Scientist: An exposed phenylalanine sits near the end of a highly charged helix on our target, a toxin from Alphaproteobacteria.

The target sequence is: MPASNLTAYRLTPAAQCDLEDIWLYTAQTWSMAQADRYTDIIEDTFDRLLFMPEMARERPEFDPPVRIHPSSRHLIIYRVEQDQLIILRVLGAGQDWQTILRAADQ

The starting antibody Fv is: VH: QVQLKESGPGLVAPSQSLSITCTVSGFAVTARSVHWVRQPPGKGLEWLGVIWGDGLTLYNSALMSRLSINRDNSKSQVFLKLNSLQTDDTAIYYCARNRPGHFGSFEYWGQGTLVTVSA VL: DIQMTQSPASLSASVGETVTITCRASENVGLLLAWYQHKQGKSPQLLVYNANNLEEGVPSRFSGSGSGTQFSLKINSLQPEDFGSYYCQHSRNVPLTFGGGTKLEIK

Predicted structure:
């Protein structure tokens, strides 16, 4: 497997809010234990992307281009900039994520 | 609290297969990756492979023809299987979990289980 | 595979001394380097991750440094509980590999 020089990932303020919203919704709908478990799933995916950031192709239809990788019921929107993996958003797969991402381009 | 514990057969004959169980608590095996590491007597540590929460596996290429990692999610167990055992497969076998955000930095380890491969 | 070469292979020192263990990688691993303490009969214990970040609960007399191909673990004011073996390990690619170890003995 091709190696990564990336040492850490960073969440944008928007991605941080996305994760907090996911946790709260999951906790209110099911339980705090389920919210913690679901957050662990997403974070395990972050770890794999950090190790293998080029698993997902770049999507040039967005400017700047982003990469998109699924994690359970969500999509992780990310970029590699210099020596960092940057988590831009964590959006529900059923959301209109294309429109959301195009709005951020402007 | 995160805990991992290995259990294995102790003594196994050459050419047979080794199966070791890692039982975890404090996290779900479907939510965090689990690694396997071994240490032959008097030698250093050797990484064997990993299974991620979604079930993807990667193996040490030196062993990948003989090695598999599987799990039983309902029992919170990860299994290491090593086929065609040789005497130099004698080692203490560990399962381990990463520090989150730092793949390959093993924050939690099991106590280890000694497996001896001998006629 | 990336080879990790530790030196020295063994080391004797007195309580209160400062010791330094080095680790050389055969290829650039960036900062993707961890240090472990391994006492006989126990599991390895993570000391340092990402070359210079101290794991929670590890005494501040331990410190890691280096990047790329050369790394060091420094133990200031050595204590009796610090004897044991020390290993470096990279996580740049598969396979993850460990150094050969350094056995630290207290005089």
């Amino acid at each position: 497997m091709p190696a990564s020089n990336l040492t850490a990932y960073r969440l944008t303020p928007a991605a941080q809010c996305d994760l907090e919203d996911i946790w709260l919704y999951t906790a209110q709908t099911w339980s705090m234990a389920q919210a913690d478990r679901y957050t662990d799933i997403i974070e395990d995916t972050f770890d794999r992307l950090l190790f293998m950031p080029e698993m997902a192709r770049e999507r040039p239809e967005f400017d700047p281009p982003v990469r998109i990788h699924p994690s359970s019921r969500h999509l992780i929107i990310y970029r590699v900039e210099q020596d960092q993996l940057i988590i831009l958003r964590v959006l529900g797969a059923g959301q209109d994520w294309q429109t959301i991402l195009r709005a951020a381009d402007q | 609290q995160v805990q991992l514990k290995e259990s294995g057969p102790g003594l196994v004959a050459p050419s047979q297969s080794l199966s070791i169980t890692c039982t975890v608590s404090g996290f779900a095996v479907t939510a965090r990756s689990v690694h396997w590491v071994r240490q032959p007597p008097g030698k250093g540590l050797e990484w064997l492979g990993v299974i991620w929460g979604d079930g993807l596996t990667l193996y040490n290429s030196a062993l990948m023809s003989r090695l598999s990692i599987n799990r039983d999610n309902s029992k919170s167990q990860v299994f290491l299987k090593l086929n065609s055992l040789q005497t130099d497969d004698t080692a203490i076998y560990y399962c381990a979990r990463n520090r989150p955000g730092h793949f390959g930095s093993f924050e939690y380890w099991g106590q280890g289980t000694l497996v001896t491969v001998s006629a | 595979d990336i080879q990790m070469t530790q030196s020295p292979a063994s080391l004797s020192a007195s309580v209160g001394e400062t010791v330094t263990i080095t680790c050389r990688a055969s290829e650039n691993v960036g900062l993707l380097l961890a240090w472990y303490q391994h006492k006989q009969g126990k599991s390895p214990q993570l000391l340092v991750y990402n070359a210079n970040n101290l794991e929670e609960g590890v005494p501040s007399r331990f410190s890691g440094s280096g990047s790329g191909t050369q790394f060091s673990l420094k133990i200031n004011s050595l204590q009796p509980e610090d004897f044991g073996s020390y290993y470096c390990q990279h996580s740049r690619n598969v396979p993850l590999t460990f150094g050969g170890g350094t056995k630290l003995e207290i005089k």

How do they meet?

Colleague: That phenylalanine, Phe51, lies against VH Trp52, VH Phe103 and VL Val94. VH follows the helix, while VL also reaches the toxin's N-terminal stretch. Antibody residues carry VH or VL and are numbered sequentially along each chain; unlabelled residues are the toxin's. All structures and binding effects here are computed predictions, not experimental measurements.

Scientist: The starting Fv is our baseline. The first candidate changes VH Ser33 to Leu and VH Gly101 to Val. The original backbones hydrogen-bond to Asp44 and Asp47, respectively. Should we expect improvement?

Colleague: No, expect a steep decline. No reliable binding arrangement emerges. Larger side chains may crowd those close backbone contacts, but neither edit can be blamed alone.

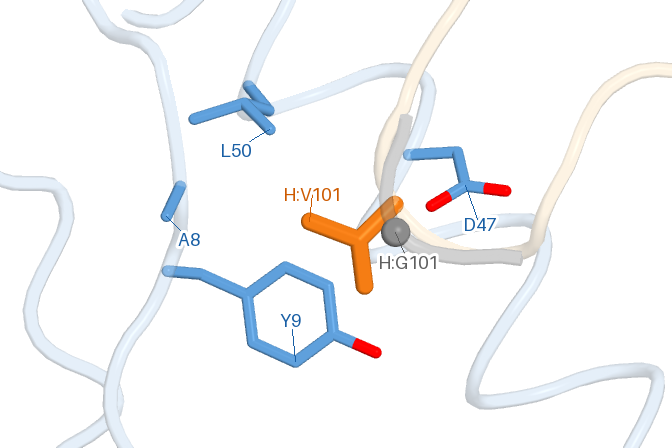
VH Gly101 to Val is overlaid on the baseline pose, with the old residue gray, the new orange, and toxin Ala8, Tyr9, Asp47 and Leu50 blue. The close-ups each come from a single predicted structure, whose polar contacts are dashed; only those that persist from model to model count as bonds in the text.

Scientist: VH Trp52 rests against Arg48 and Phe51. Is binding gained or reduced with VH Trp52 to Lys?

Colleague: Greatly reduced, in the prediction, and the pose becomes uncertain. Lysine probably suffers from losing the broad ring and bringing positive charge beside Arg48.

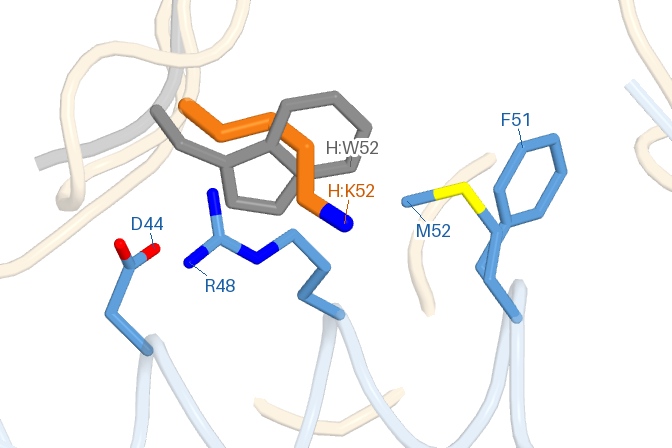
VH Trp52 to Lys is overlaid on the baseline pose near Arg48, Phe51 and Met52.

Scientist: Would swapping the baseline for the VH Trp52 to Tyr candidate improve our hit?

Colleague: No, it's a major predicted setback, with no dependable pose. A smaller aromatic ring apparently cannot replace tryptophan here.

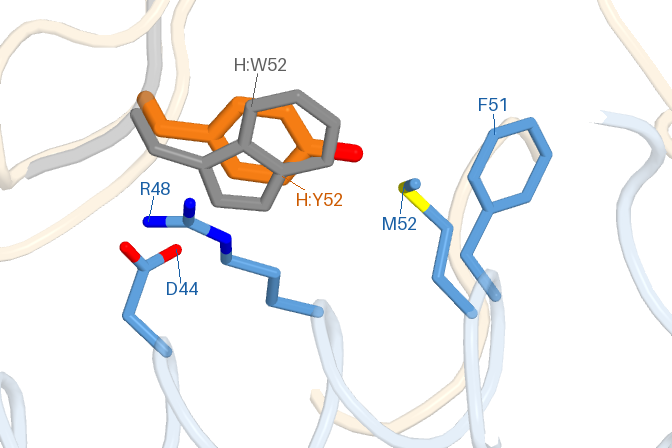
VH Trp52 to Tyr appears with Asp44, Arg48, Phe51 and Met52.

Scientist: VH Thr30 hydrogen-bonds to Arg37, and the VH Gly53 backbone to Asp44. Do VH Thr30 to Asp and VH Gly53 to Arg together gain affinity?

Colleague: No, predicted affinity falls sharply, and the Fv cannot be placed confidently. Arginine may be too large so near the helix, though the pair leaves the cause open.

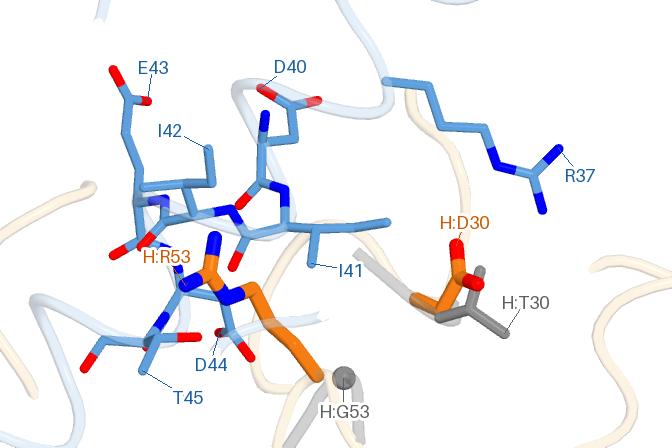
VH Thr30 to Asp and VH Gly53 to Arg are overlaid on the baseline pose near Arg37, Ile41 and Asp44.

Scientist: At those same positions, if we introduce VH Thr30 to Ile and VH Gly53 to Ala, should we expect improvement?

Colleague: Yes, improvement is expected, and both enter the baseline. Isoleucine gives up the Arg37 bond and just grazes Ile41. Alanine keeps the backbone bond to Asp44 and adds packing against it. Its methyl may fill a small gap, but either edit could supply the gain.

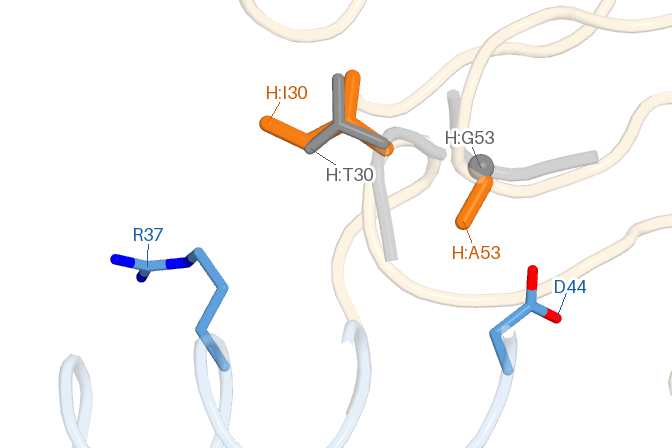
VH Thr30 to Ile and VH Gly53 to Ala appear with Arg37 and Asp44.

Scientist: VH Gly101 bonds through its backbone to Asp47. Is binding gained or reduced with VH Gly101 to Arg?

Colleague: Neither; predicted binding is about the same, so glycine stays. Arginine lies against Tyr9 and hydrogen-bonds to its backbone and side chain, perhaps just offsetting the lost Asp47 bond.

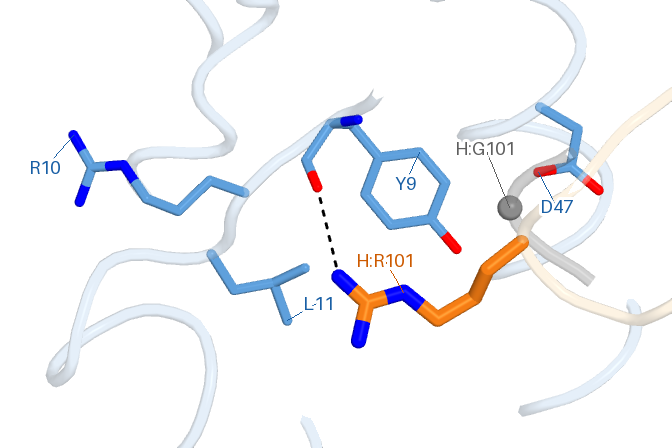
VH Gly101 to Arg appears with Tyr9, Arg10, Leu11 and Asp47.

Scientist: VH Ala31 touches Asp40, and VH Ser33 now bonds to Asp44 through both backbone and side chain. Would VH Ala31 to Tyr with VH Ser33 to Lys improve our hit?

Colleague: No, expect a large setback, without a credible pose. Losing serine's hydroxyl or adding bulk at either position could be responsible.

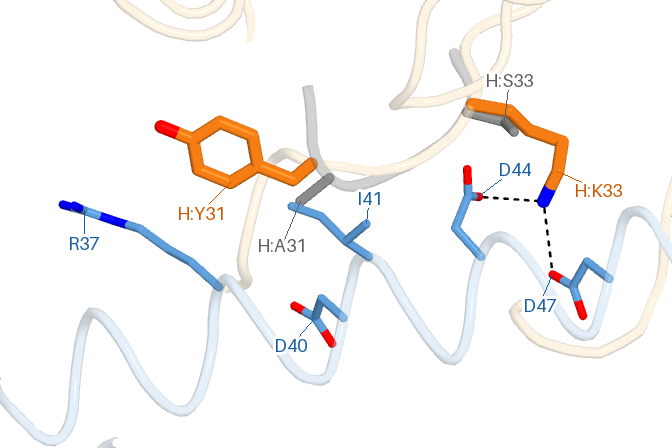
VH Ala31 to Tyr and VH Ser33 to Lys appear with Arg37, Asp40 and Asp44.

Scientist: VH Arg32 leans on Asp40 and forms salt bridges with Asp40 and Glu43. Does VH Arg32 to His with VH Ser33 to Lys raise affinity?

Colleague: No, computed affinity drops steeply, and the arrangement is unresolved. Histidine, shorter and mostly neutral, probably cannot maintain those bridges. This pair shares its lysine with the previous one, which is suggestive but isolates nothing.

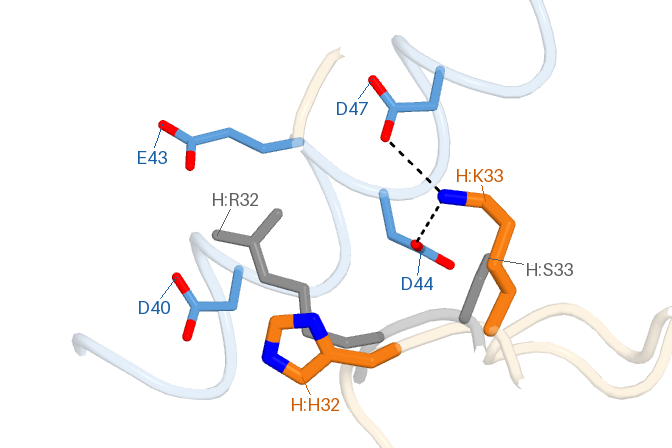
VH Arg32 to His and VH Ser33 to Lys appear with Asp40, Glu43, Asp44 and Asp47.

Scientist: VL Leu31 sits against Thr7. Should we expect improvement from VL Leu31 to Gly?

Colleague: No, expect no meaningful change, and leucine stays. Glycine hardly reaches Thr7, suggesting that this packing contributes little.

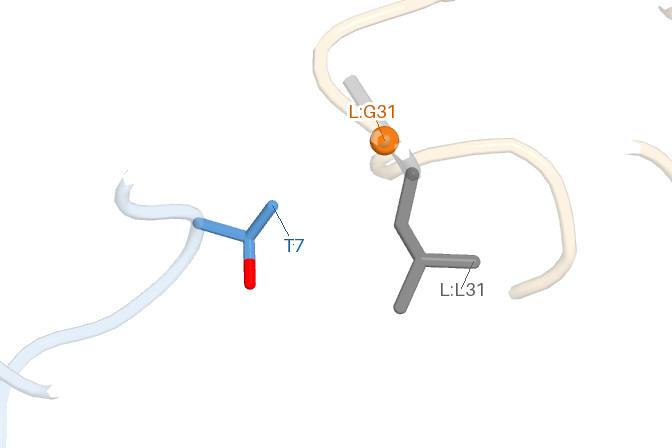
VL Leu31 to Gly appears beside Thr7.

Scientist: VH Arg99 only brushes Asp47. Is binding gained or reduced with VH Arg99 to Lys?

Colleague: Neither; modelled binding is essentially level, so the baseline holds. Lysine makes no lasting toxin contact, but it keeps the charge, and there seems little to lose.

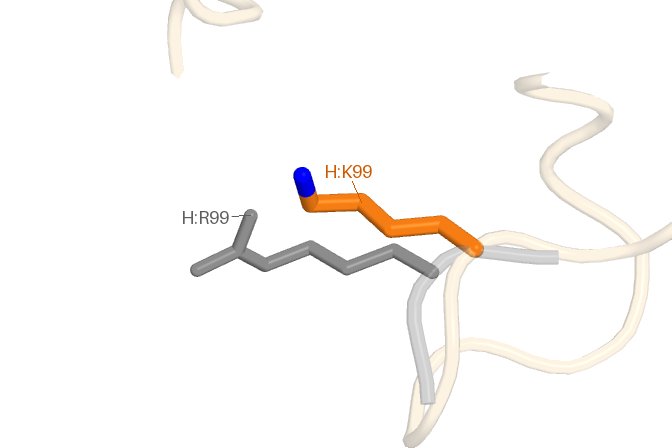
VH Arg99 to Lys appears with no toxin residue close enough to draw.

Scientist: VH Ala31 still touches Asp40. Would switching to the VH Ala31 to Met candidate improve our hit?

Colleague: Yes, it's a predicted improvement and becomes the baseline. Methionine spreads across Arg37, Asp40 and Ile41, although VH Arg32 stops packing against Asp40. A flexible nonpolar chain likely suits Ile41 and the carbon portions of its charged neighbors.

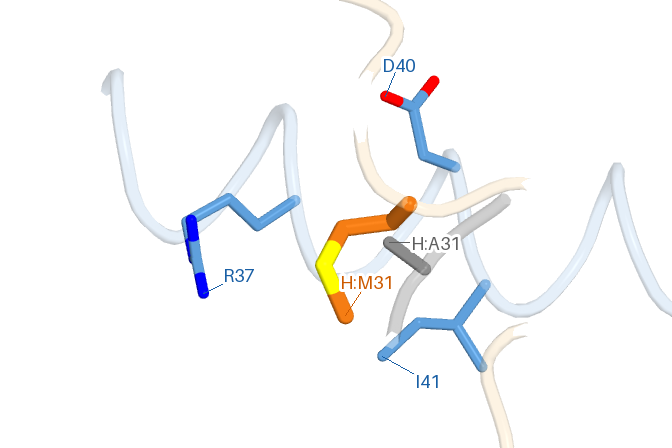
VH Ala31 to Met appears with Arg37, Asp40 and Ile41.

Scientist: VH Gly101 retains its Asp47 bond, and VL Arg92 rests on Ala3. Do VH Gly101 to Glu and VL Arg92 to Tyr together gain affinity?

Colleague: No, they reduce predicted affinity. Glutamate keeps the backbone bond and meets Tyr9, and tyrosine still touches Ala3, but VL Asn50 loses its hydrogen bond to the Thr7 backbone. Repulsion from Asp47 is plausible, though this pair cannot establish it.

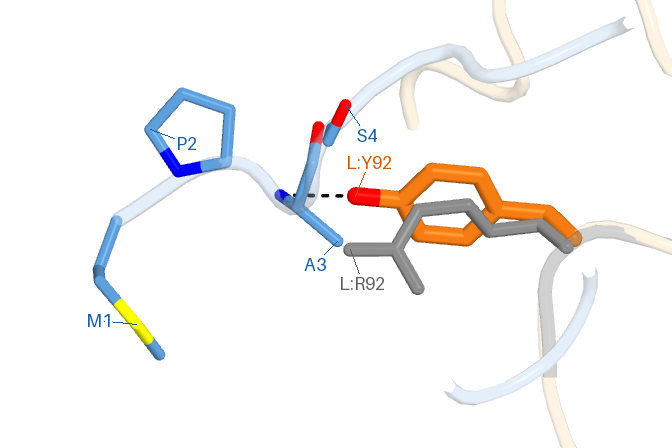
VL Arg92 to Tyr appears with Met1, Pro2, Ala3 and Ser4.

Scientist: If we introduce VL Arg92 to Tyr alone, should the binder improve?

Colleague: No, expect no meaningful change, so arginine stays. Tyrosine covers Ser4 and Asn5 as well as Ala3, but extra contact with this terminal loop apparently earns little.

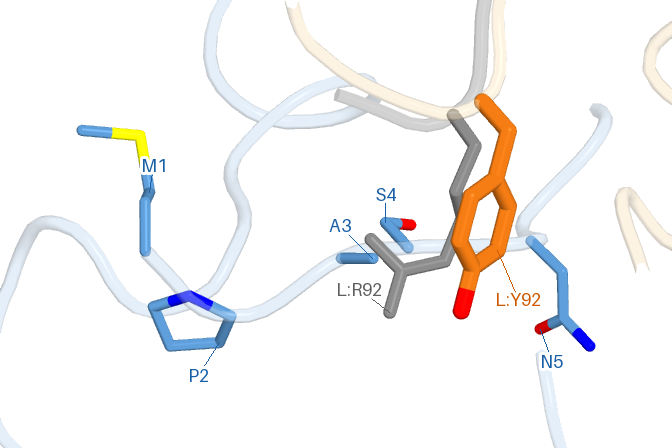
VL Arg92 to Tyr appears with the toxin stretch from Met1 to Asn5.

Scientist: And is binding gained or reduced with VH Gly101 to Glu alone?

Colleague: Reduced, by prediction, which points to glutamate in the pair's decline. It contacts Tyr9, now without the Asp47 bond. VL Leu31 and VL Asn50 lose their hold on Thr7, while VH Arg32 and VL Arg92 gain bonds to the backbones of Asp40 and Ala3, respectively. Since arginine is tolerated here, negative charge near Asp47 is a likelier problem than length.

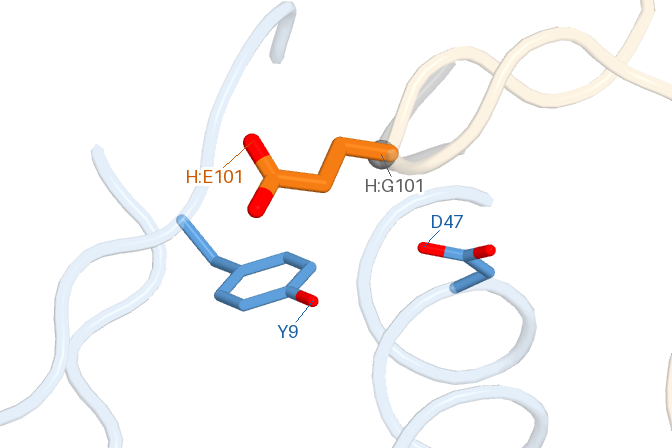
VH Gly101 to Glu appears with Tyr9 and Asp47.

Scientist: Would trading the baseline for VH Gly101 to Tyr improve our hit?

Colleague: No, it's a severe predicted setback, leaving no trustworthy pose. A rigid ring may not fit where arginine can bend away.

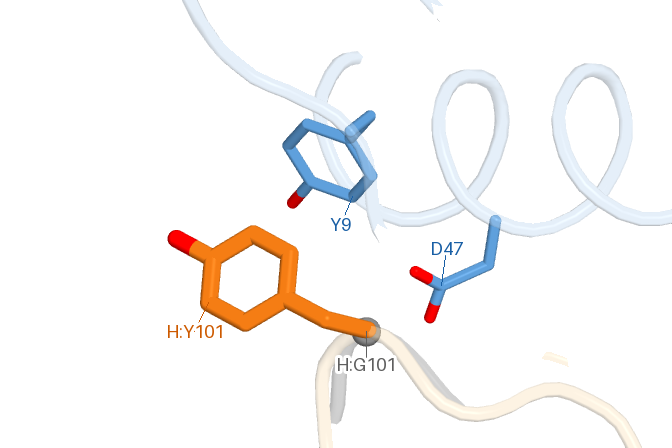
VH Gly101 to Tyr is overlaid on the baseline pose near Tyr9 and Asp47.

Scientist: Is VH Gly101 to Phe a gain-of-affinity edit?

Colleague: No, expected affinity is far lower, and placement is again uncertain. That implicates the ring itself more than tyrosine's hydroxyl.

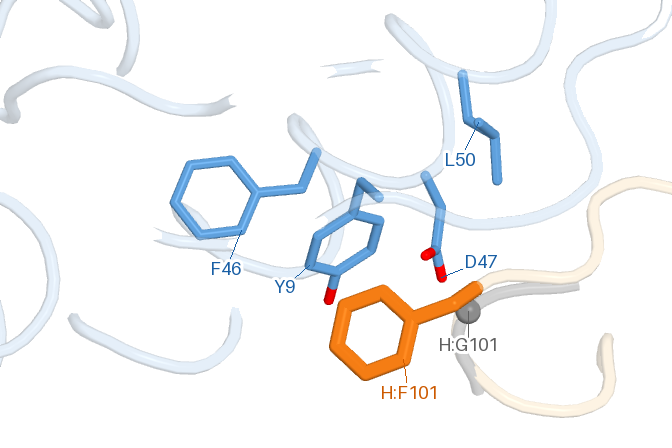
VH Gly101 to Phe is overlaid on the baseline pose near Tyr9, Phe46, Asp47 and Leu50.

Scientist: In the present baseline, VH Trp52 lies against Arg48. If we introduce VH Trp52 to Tyr now, should we expect improvement?

Colleague: No, expect a decline, though milder than before. Tyrosine keeps the Arg48 contact, and VH Leu58 picks up Phe51. Tryptophan's larger surface seems preferable in both backgrounds.

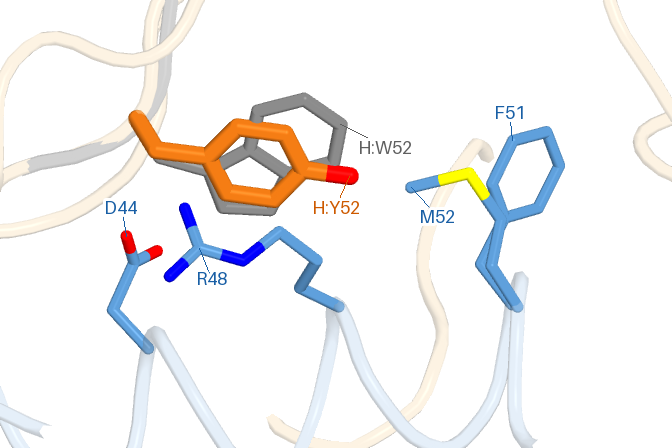
VH Trp52 to Tyr appears among Asp44, Arg48, Phe51 and Met52.

Scientist: VH Val29 scarcely meets Asp40. Is binding gained or reduced with VH Val29 to Arg?

Colleague: Gained, in the prediction, and the edit joins the baseline. Arginine itself only skims Asp40, but the backbones of VH Ile30 and VH Met31 now hydrogen-bond to that aspartate, while VH Gly101 loses its Asp47 bond. The benefit may be indirect, through a resettled CDR-H1 loop or attraction to the helix's acidic face.

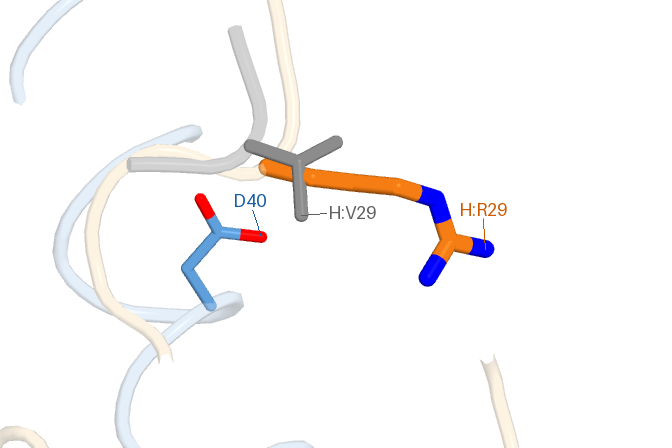
VH Val29 to Arg appears beside Asp40.

Scientist: Which design comes out best overall?

Colleague: That one, combining VH Val29 to Arg, VH Thr30 to Ile, VH Ala31 to Met and VH Gly53 to Ala. It is predicted to bind far better than the start, with a confidently modelled interface.

Its sequence is: VH: QVQLKESGPGLVAPSQSLSITCTVSGFARIMRSVHWVRQPPGKGLEWLGVIWADGLTLYNSALMSRLSINRDNSKSQVFLKLNSLQTDDTAIYYCARNRPGHFGSFEYWGQGTLVTVSA VL: DIQMTQSPASLSASVGETVTITCRASENVGLLLAWYQHKQGKSPQLLVYNANNLEEGVPSRFSGSGSGTQFSLKINSLQPEDFGSYYCQHSRNVPLTFGGGTKLEIK

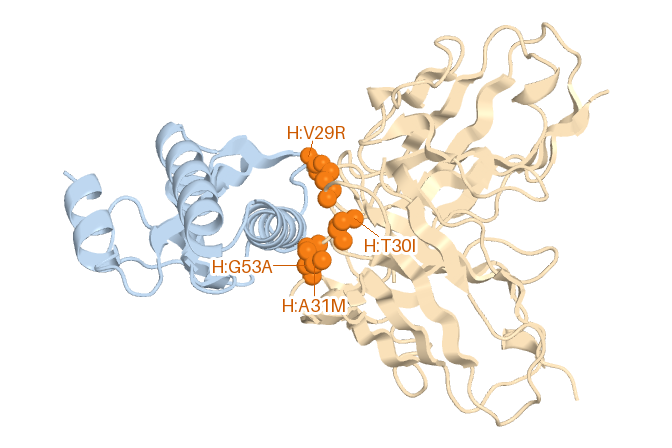
The whole complex shows the toxin in pale blue and the Fv in pale orange, with side chains that differ from the start as orange spheres.

Scientist: So what does this target want from a binder?

Colleague: The predictions favor a close fit of CDR-H1 and CDR-H2 along the helix. That means flexible, nonpolar VH Met31 over Arg37, Asp40 and Ile41, backbone bonds to Asp40, and small residues, VH Ser33 and VH Ala53, beside Asp44. Charges are complementary: VH Arg32 bridges Asp40, Glu43 and Asp47, VH Arg29 sits nearby, and VH Asp54 pairs with Arg48. They also favor the broad ring of VH Trp52 against Arg48 and Met52. VH Phe103, VL Val94 and VL Leu96 give Phe51 a nonpolar cover, though no candidate tests them.

They disfavor lysine or tyrosine in place of VH Trp52, and glutamate, tyrosine or phenylalanine in place of VH Gly101. Large side chains at VH positions 33 and 53 look risky, although that evidence comes only from paired edits. VL positions 31 and 92 appear more forgiving, and added contacts alone do not guarantee better predicted binding.